Student: The target is a DUF1488 domain-containing protein, with this sequence: MGQLAFLDEDRRFDGQCIRFMGIDGKDEVTCGVTTAALKECDPHMQRHGLIPSEAFFEAFERLIVAIHDAARSKYERGEFEPEGSVRIVVHRRDLSP

The starting nanobody, numbered sequentially along its chain, is: QVQLVESGGALVQPGGSLRLSCAASGFTLKSAPMRWYRQAPGKEREWVAGISGYTGSTKYEDSVKGRFTISRDDARNTVYLQMNSLKPEDTAVYYCAKIVLRDPRGASLYWGQGTQVTVSS

Folding the sequences together gives this model.
Amino acid sequence: MGQLAFLDEDRRFDGQCIRFMGIDGKDEVTCGVTTAALKECDPHMQRHGLIPSEAFFEAFERLIVAIHDAARSKYERGEFEPEGSVRIVVHRRDLSP
Amino acid sequence: QVQLVESGGALVQPGGSLRLSCAASGFTLKSAPMRWYRQAPGKEREWVAGISGYTGSTKYEDSVKGRFTISRDDARNTVYLQMNSLKPEDTAVYYCAKIVLRDPRGASLYWGQGTQVTVSS
């Protein structure tokens, strides 16, 4: 039981992460993936100058399966952020084999 | 069958207050995370506030923080949105929403019909 389902709406860029919502049946679990992870792991990511938020959302969509899998794995292992409003942060290292 | 019925929307003057209600049926509200959204003319629907199903903790969109309060009454199976210090930019159709699992890995929102809030002098 306790599988983390992900809301397919309401992704939000906060400047450092794309935030997304996981659902553990009765509870919301705020998740994020860092912009660094998106830049490093998405081969189509724009890498010059000013990067608009749309580019990060596009990278998120291209990597969404990996991001969701990483967040779910961290949840299952209890790898939570020690404080703050985001309980699970997916870093570059979480998207690498 | 899940139903969400919003009510309490009205025309009010700037600075006024309203309390919106969302009567839920077909499920027990106490265990369900619930959210309020709003949609202004010509804009996308936006999240306004949420309340956790287990802990009852609340979260708010920045522009409504300090002015809006989400709450619930488990005995009446009803979620409320208390809106104070209303501004013209709060004019919108307000919706409550329940999170619905589409499959073990995906979730979406089930919406009520909405209630119109208009803030105008």

Every structure and effect discussed here comes from computational prediction, and none is measured.

The first trial is G53E, in the binder's CDR2. Is it predicted to sacrifice binding strength?

Tutor: The starting nanobody has no reliable placement on the target, so G53 has no identifiable partners. No, predicted strength is preserved. The variant cannot be placed reliably either, and the starting design remains the parent sequence, the one on which the next mutation is made.

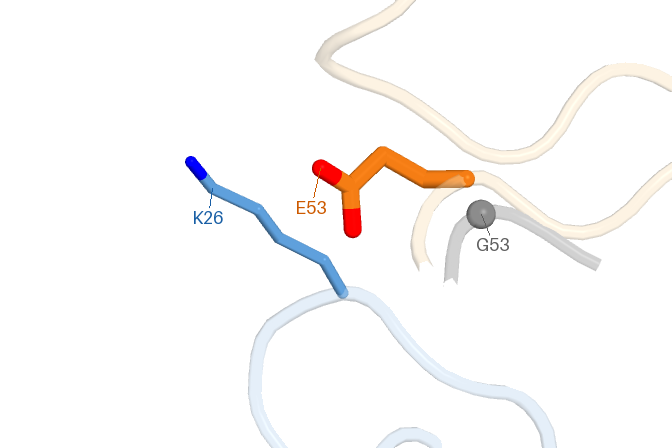
G53E is shown with target K26, with the old residue in gray, the new one in orange and the target in blue. Dashes in these pictures mark polar contacts in a single prediction; the discussion ignores those that don't recur across predictions.

Student: Is R35Y/K59N/I99L, one mutation in each CDR, expected to increase affinity for the target?

Tutor: The original residues have no dependable contacts to go by. No, a decrease is expected. The variant's position is also uncertain, so contacts cannot explain the drop, and no single mutation can be blamed. All three are discarded.

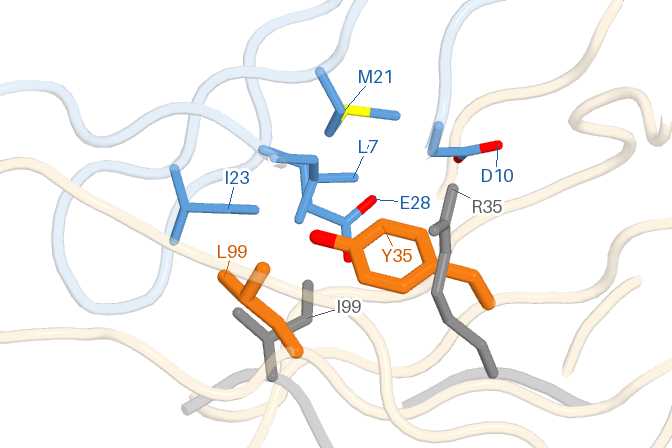
R35Y and I99L are shown with target L7, D10, M21, I23 and E28.

Student: Does R105D, in CDR3, tend to improve or spoil predicted binding?

Tutor: What R105 touches is unclear at this stage. The mutation seems to do neither. Reversing the charge still leaves the nanobody without a settled position, and R105 stays.

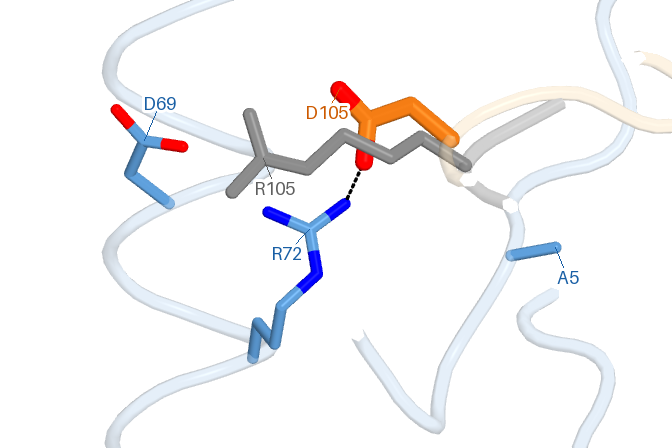
R105D is shown with target A5, D69 and R72.

Student: State whether P33H, in CDR1, is favourable or unfavourable for binding.

Tutor: P33 likewise has no assignable partners. The prediction is favourable. The nanobody now takes a defined position, with H33 hydrogen-bonding to the backbone of target G25 and resting against target K26, both in a loop. Proline restricts its own backbone and cannot donate a hydrogen bond, so a more flexible, polar residue may let CDR1 fit this loop. P33H enters the parent sequence.

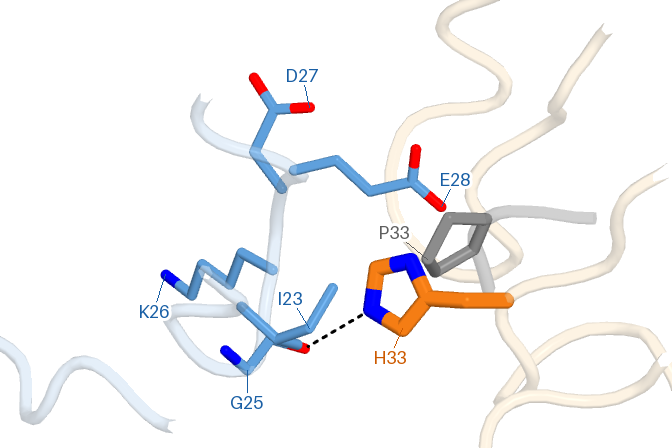
P33H is shown with target I23, G25, K26, D27 and E28.

Student: What happens to binding when the binder carries G106T?

Tutor: G106, in CDR3, only grazes target strand residues A5 and F6. Binding probably improves, according to the prediction. T106 lightly touches the same pair and target D8. Elsewhere, binder S108 gains a hydrogen bond to target D8, while binder L101 loses its packing against target I23 and binder L109 its backbone hydrogen bond to target E9. Threonine is much less flexible than glycine, so it may help by reshaping the loop. G106T is carried forward.

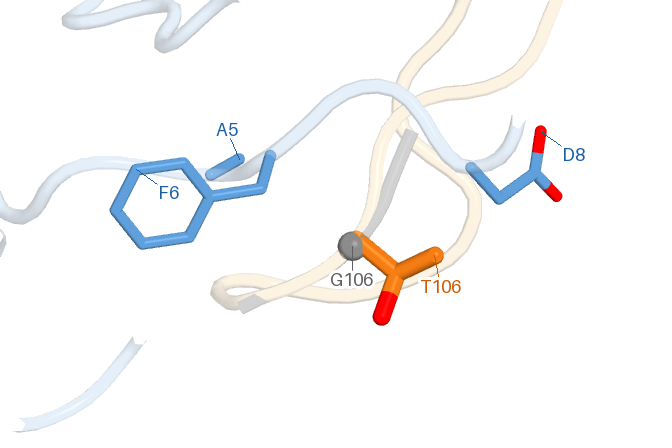
G106T is shown with target A5, F6 and D8.

Student: Does D103S sacrifice binding strength?

Tutor: D103, in CDR3, just brushes target A5. No, computed strength is preserved. Serine makes the same faint contact, suggesting that the negative charge contributes little here. The parent sequence keeps D103.

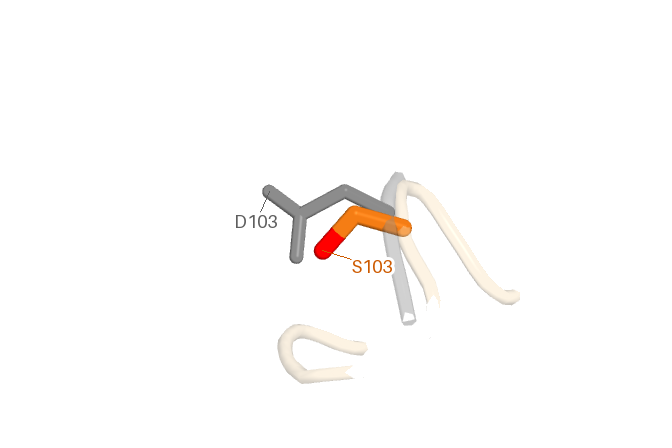
D103S is shown with no target residue near enough to draw.

Student: Is R105T expected to increase affinity?

Tutor: Binder R105 now hydrogen-bonds backbone to backbone with target F6. It also reaches a target helix, forming a salt bridge with D69 and lying against the similarly charged R72. No, no change is expected. T105 loses the salt bridge but keeps the backbone bond and sits against target Q3 and R72. Lost attraction may be offset by relief from repulsion, or the backbone bond may be what matters. R105 stays.

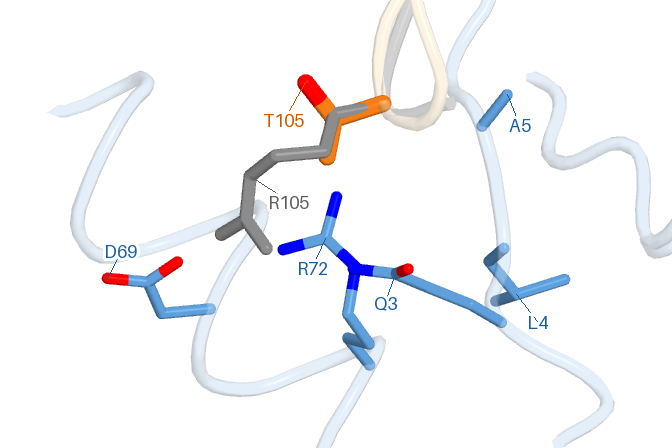
R105T is shown with target Q3, L4, A5, D69 and R72.

Student: Does R35L/L101D/R102K tend to improve or spoil binding?

Tutor: In CDR1, R35 forms a salt bridge with target D10. In CDR3, L101 skims target A5 and R102 forms a salt bridge with target D8. The combination is predicted to spoil binding severely, and the nanobody no longer has a credible placement. Leucine cannot pair with target D10, and the new aspartate adds negative charge near an acidic loop. Either could hurt, but the three effects cannot be separated. None is kept.

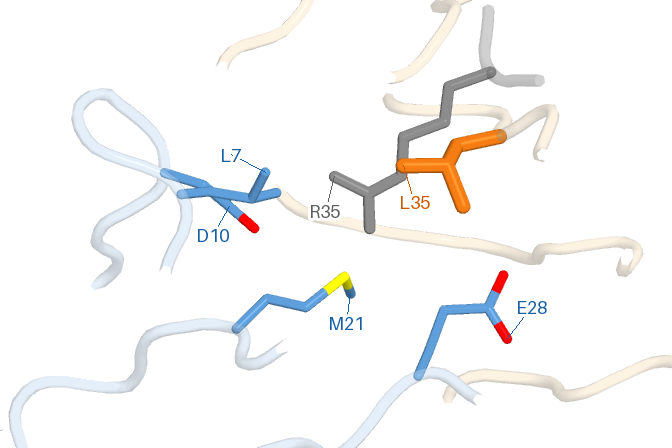
R35L is shown with target L7, D10, M21 and E28.

Student: State whether L109H is favourable or unfavourable.

Tutor: L109, in CDR3, nestles against target L7 and E9. The prediction is strongly unfavourable. H109 retains only the contact with L7, although binder I99 now also meets that residue. Leucine's branched, nonpolar shape probably suits this spot better than a flat, polar ring. L109 stays.

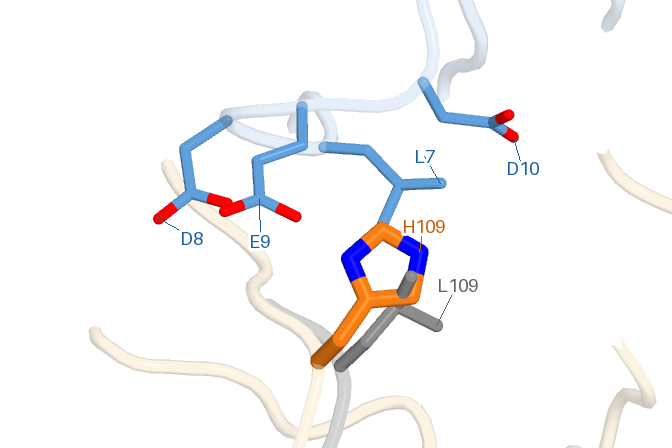
L109H is shown with target L7, D8, E9 and D10.

Student: What happens to binding with H33N?

Tutor: In the current parent sequence, binder H33 lies against target E28 and hydrogen-bonds to it. Predicted binding stays about level. N33 makes only glancing contact with target I23 and E28, so histidine's particular contacts appear dispensable. The earlier gain may owe more to replacing proline. The parent sequence keeps H33.

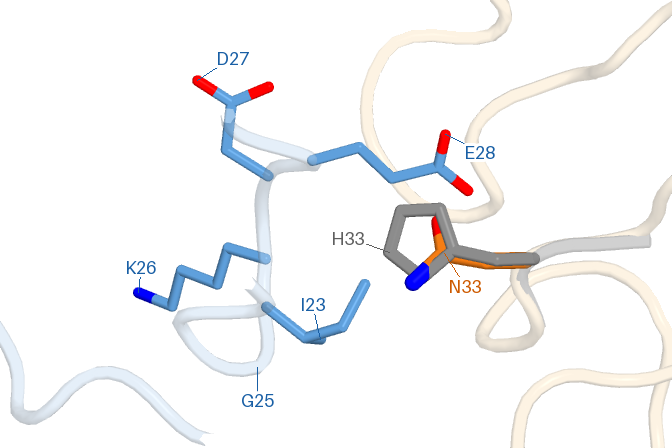
H33N is shown with target I23, G25, K26, D27 and E28.

Student: Does R102Y sacrifice binding strength?

Tutor: Binder R102 makes the salt bridge with target D8. Yes, predicted strength is sacrificed. Y102 hardly reaches that aspartate, and a neutral ring cannot replace the charge pairing, which probably explains the loss. R102 is retained.

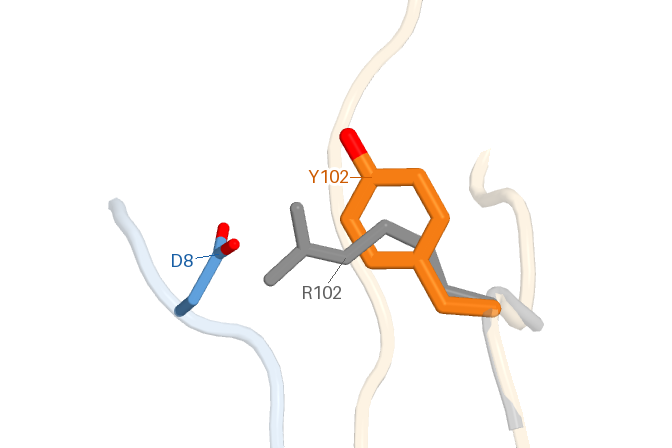
R102Y is shown with target D8.

Student: Is R35K/I99N/T106A expected to increase affinity?

Tutor: Binder R35 pairs with target D10, I99 leans on target I23, and T106 lightly meets target A5, F6 and D8. No, a large decrease is expected. The variant has no trustworthy placement from which to read contacts. Lysine may not reproduce arginine's geometry, asparagine puts a polar group at a hydrophobic contact, and alanine may undo threonine's benefit, but their shares are unknown. The parent sequence is unchanged.

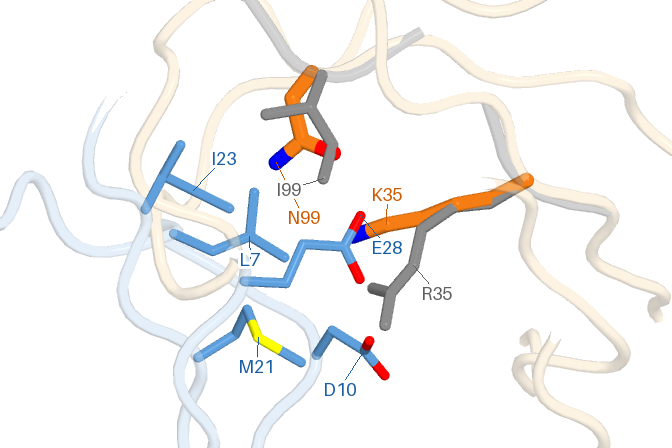
R35K and I99N are laid onto the earlier design's pose, with target L7, D10, M21, I23 and E28.

Student: Does L109Y tend to improve or spoil binding?

Tutor: Binder L109 still rests on target L7 and E9. Tyrosine is predicted to spoil binding badly. Y109 touches both residues too, so the contacts alone do not explain this. Since histidine also fares poorly, the site seems to prefer leucine's size and aliphatic shape to an aromatic ring. L109 stays.

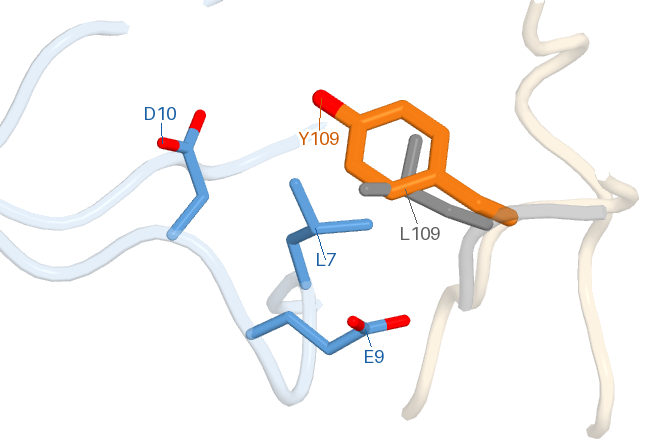
L109Y is shown with target L7, E9 and D10.

Student: State whether S108R is favourable or unfavourable.

Tutor: S108, in CDR3, hydrogen-bonds to target D8. The computed effect is unfavourable. R108 loses that bond and only skims target L7, D8 and E9, forming no salt bridge despite the nearby acids. A short, well-placed hydroxyl seems more useful here than a long, positive side chain. S108 is retained.

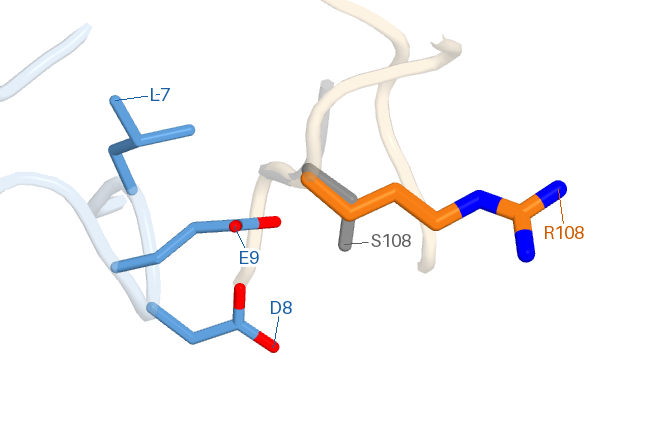
S108R is shown with target L7, D8 and E9.

Student: What happens to binding when the binder carries P104N?

Tutor: P104, in CDR3, has marginal contact with target Q3, L4 and A5. Modelled binding stays about level. N104 gains a hydrogen bond to target Q3, while binder R105 stops resting against target R72. The changes may cancel, so a new hydrogen bond need not mean a net gain. P104 stays.

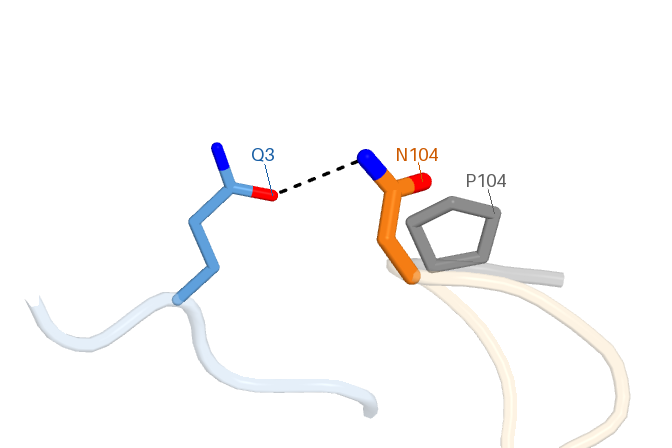
P104N is shown with target Q3.

Student: Does K30S/S52L/T55S sacrifice binding strength?

Tutor: K30 in CDR1 and T55 in CDR2 have no consistent target partners, while S52 in CDR2 grazes target K26. No, predicted strength improves. L52 settles against target E28, S30 and S55 make no lasting contact, and binder H33 loses its hydrogen bond and packing with target E28. Leucine's larger surface, which can cover the carbon portion of glutamate, is a plausible cause, though this trial does not isolate it. All three mutations join the parent sequence.

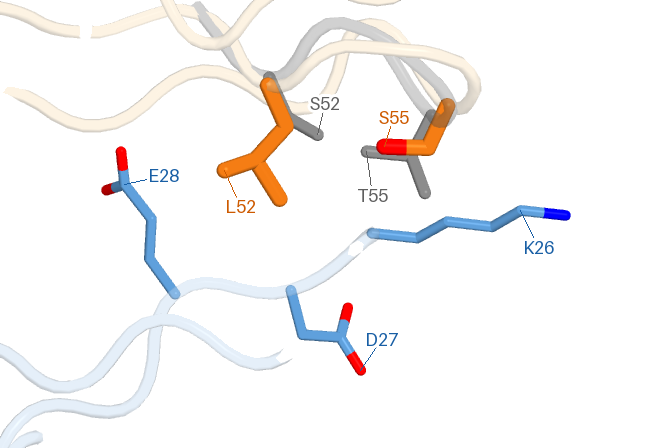
S52L and T55S are shown with target K26, D27 and E28.

Student: On this new parent sequence, is D103S expected to increase affinity?

Tutor: Binder D103 still only brushes target A5. No, no change is expected. S103 does likewise, again suggesting a peripheral position, and the mutation is not adopted.

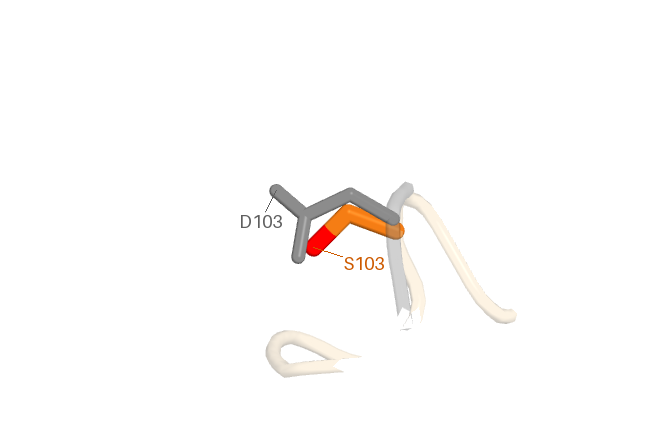
D103S is shown without target residues, as none lies close enough.

Student: Does R105L tend to improve or spoil binding?

Tutor: Binder R105 has its backbone bond to target F6, its salt bridge to target D69 and its close approach to target R72. In the prediction, the mutation seems to do neither. Like threonine, leucine keeps the backbone bond and lies against target Q3 and R72. Three quite different side chains fare alike, which suggests that the backbone matters most here. R105 stays.

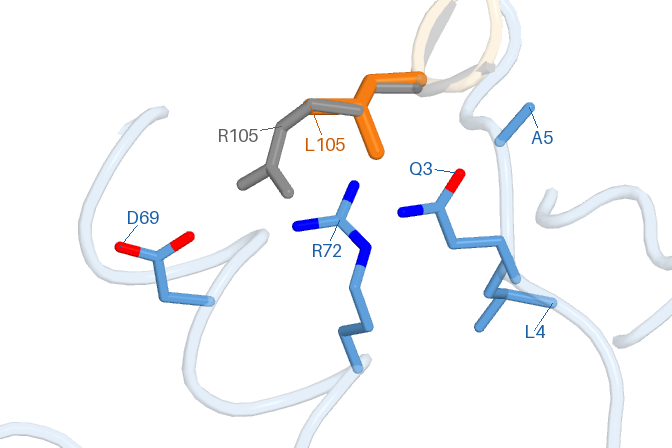
R105L is shown with target Q3, L4, A5, D69 and R72.

Student: State whether G53A is favourable or unfavourable.

Tutor: G53, in CDR2, makes slight contact with target K26. The prediction is favourable. A53 itself only skims target G25 and K26, but binder H33 gains a hydrogen bond to the backbone of target D24 and packing against target D27 and E28. Alanine may steady CDR2 and help neighbouring CDR1 settle. Glutamate here made no difference in a design with no defined placement, so the benefit could depend on small size or on the intervening mutations. G53A is carried forward.

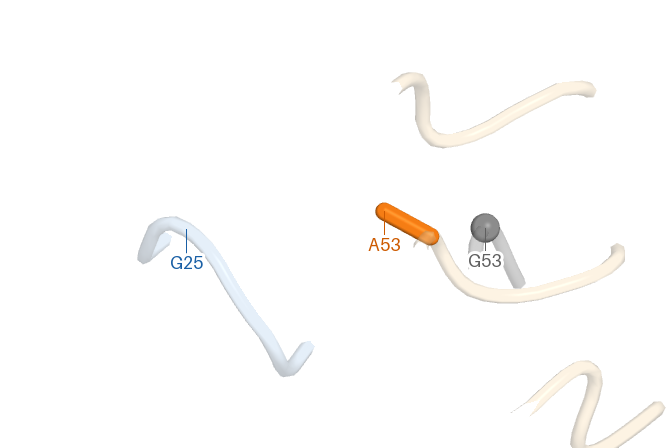
G53A is shown with target G25.

Student: Which design comes out best overall?

Tutor: The one carrying K30S/P33H/S52L/G53A/T55S/G106T, which has a confidently modelled interface and is predicted to bind far better than the start. Its sequence is: QVQLVESGGALVQPGGSLRLSCAASGFTLSSAHMRWYRQAPGKEREWVAGILAYSGSTKYEDSVKGRFTISRDDARNTVYLQMNSLKPEDTAVYYCAKIVLRDPRTASLYWGQGTQVTVSS

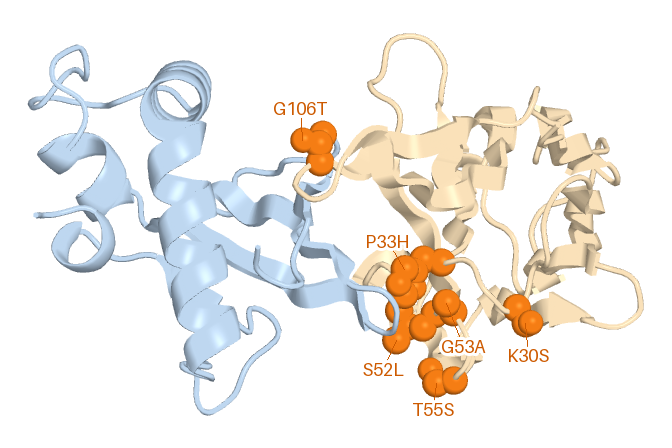
The whole final complex is shown with the target in pale blue, the binder in pale orange and the side chains that differ from the start as orange spheres.

Student: What does this target want from a binder?

Tutor: The predictions favour a CDR3 that runs along the target's F6 to D8 stretch, held by backbone hydrogen bonds from binder R105 and A107. Beside these they favour aliphatic side chains: A107 against target L7 and I23, I99 against target I23 and E28, and above all L109 against target L7 and E9. Of these three, only L109 is tested alone.

They also favour well-placed partners for the target's acids. Binder R35 forms salt bridges with target D10 and E28, and R102 with target D8. Hydrogen bonds link binder S108 to target D8, framework Y37 to target D10, and binder K59 to the backbone of target E28. Single mutations support arginine at 102 and a small hydrogen-bonding residue at 108, whereas R35 is changed only in combinations.

Facing target D24 to E28, the predictions favour histidine or asparagine over proline at binder position 33, alanine at 53 and possibly leucine at 52. At both 53 and 106, replacing glycine can help while adding little direct contact. Positions 103 to 105 tolerate the substitutions tried.

What the predictions disfavour is histidine or tyrosine at 109, tyrosine at 102, arginine at 108, and the combinations that replace R35, with or without I99. Although the site is acidic, positive charge seems to help only where it is positioned to meet a partner.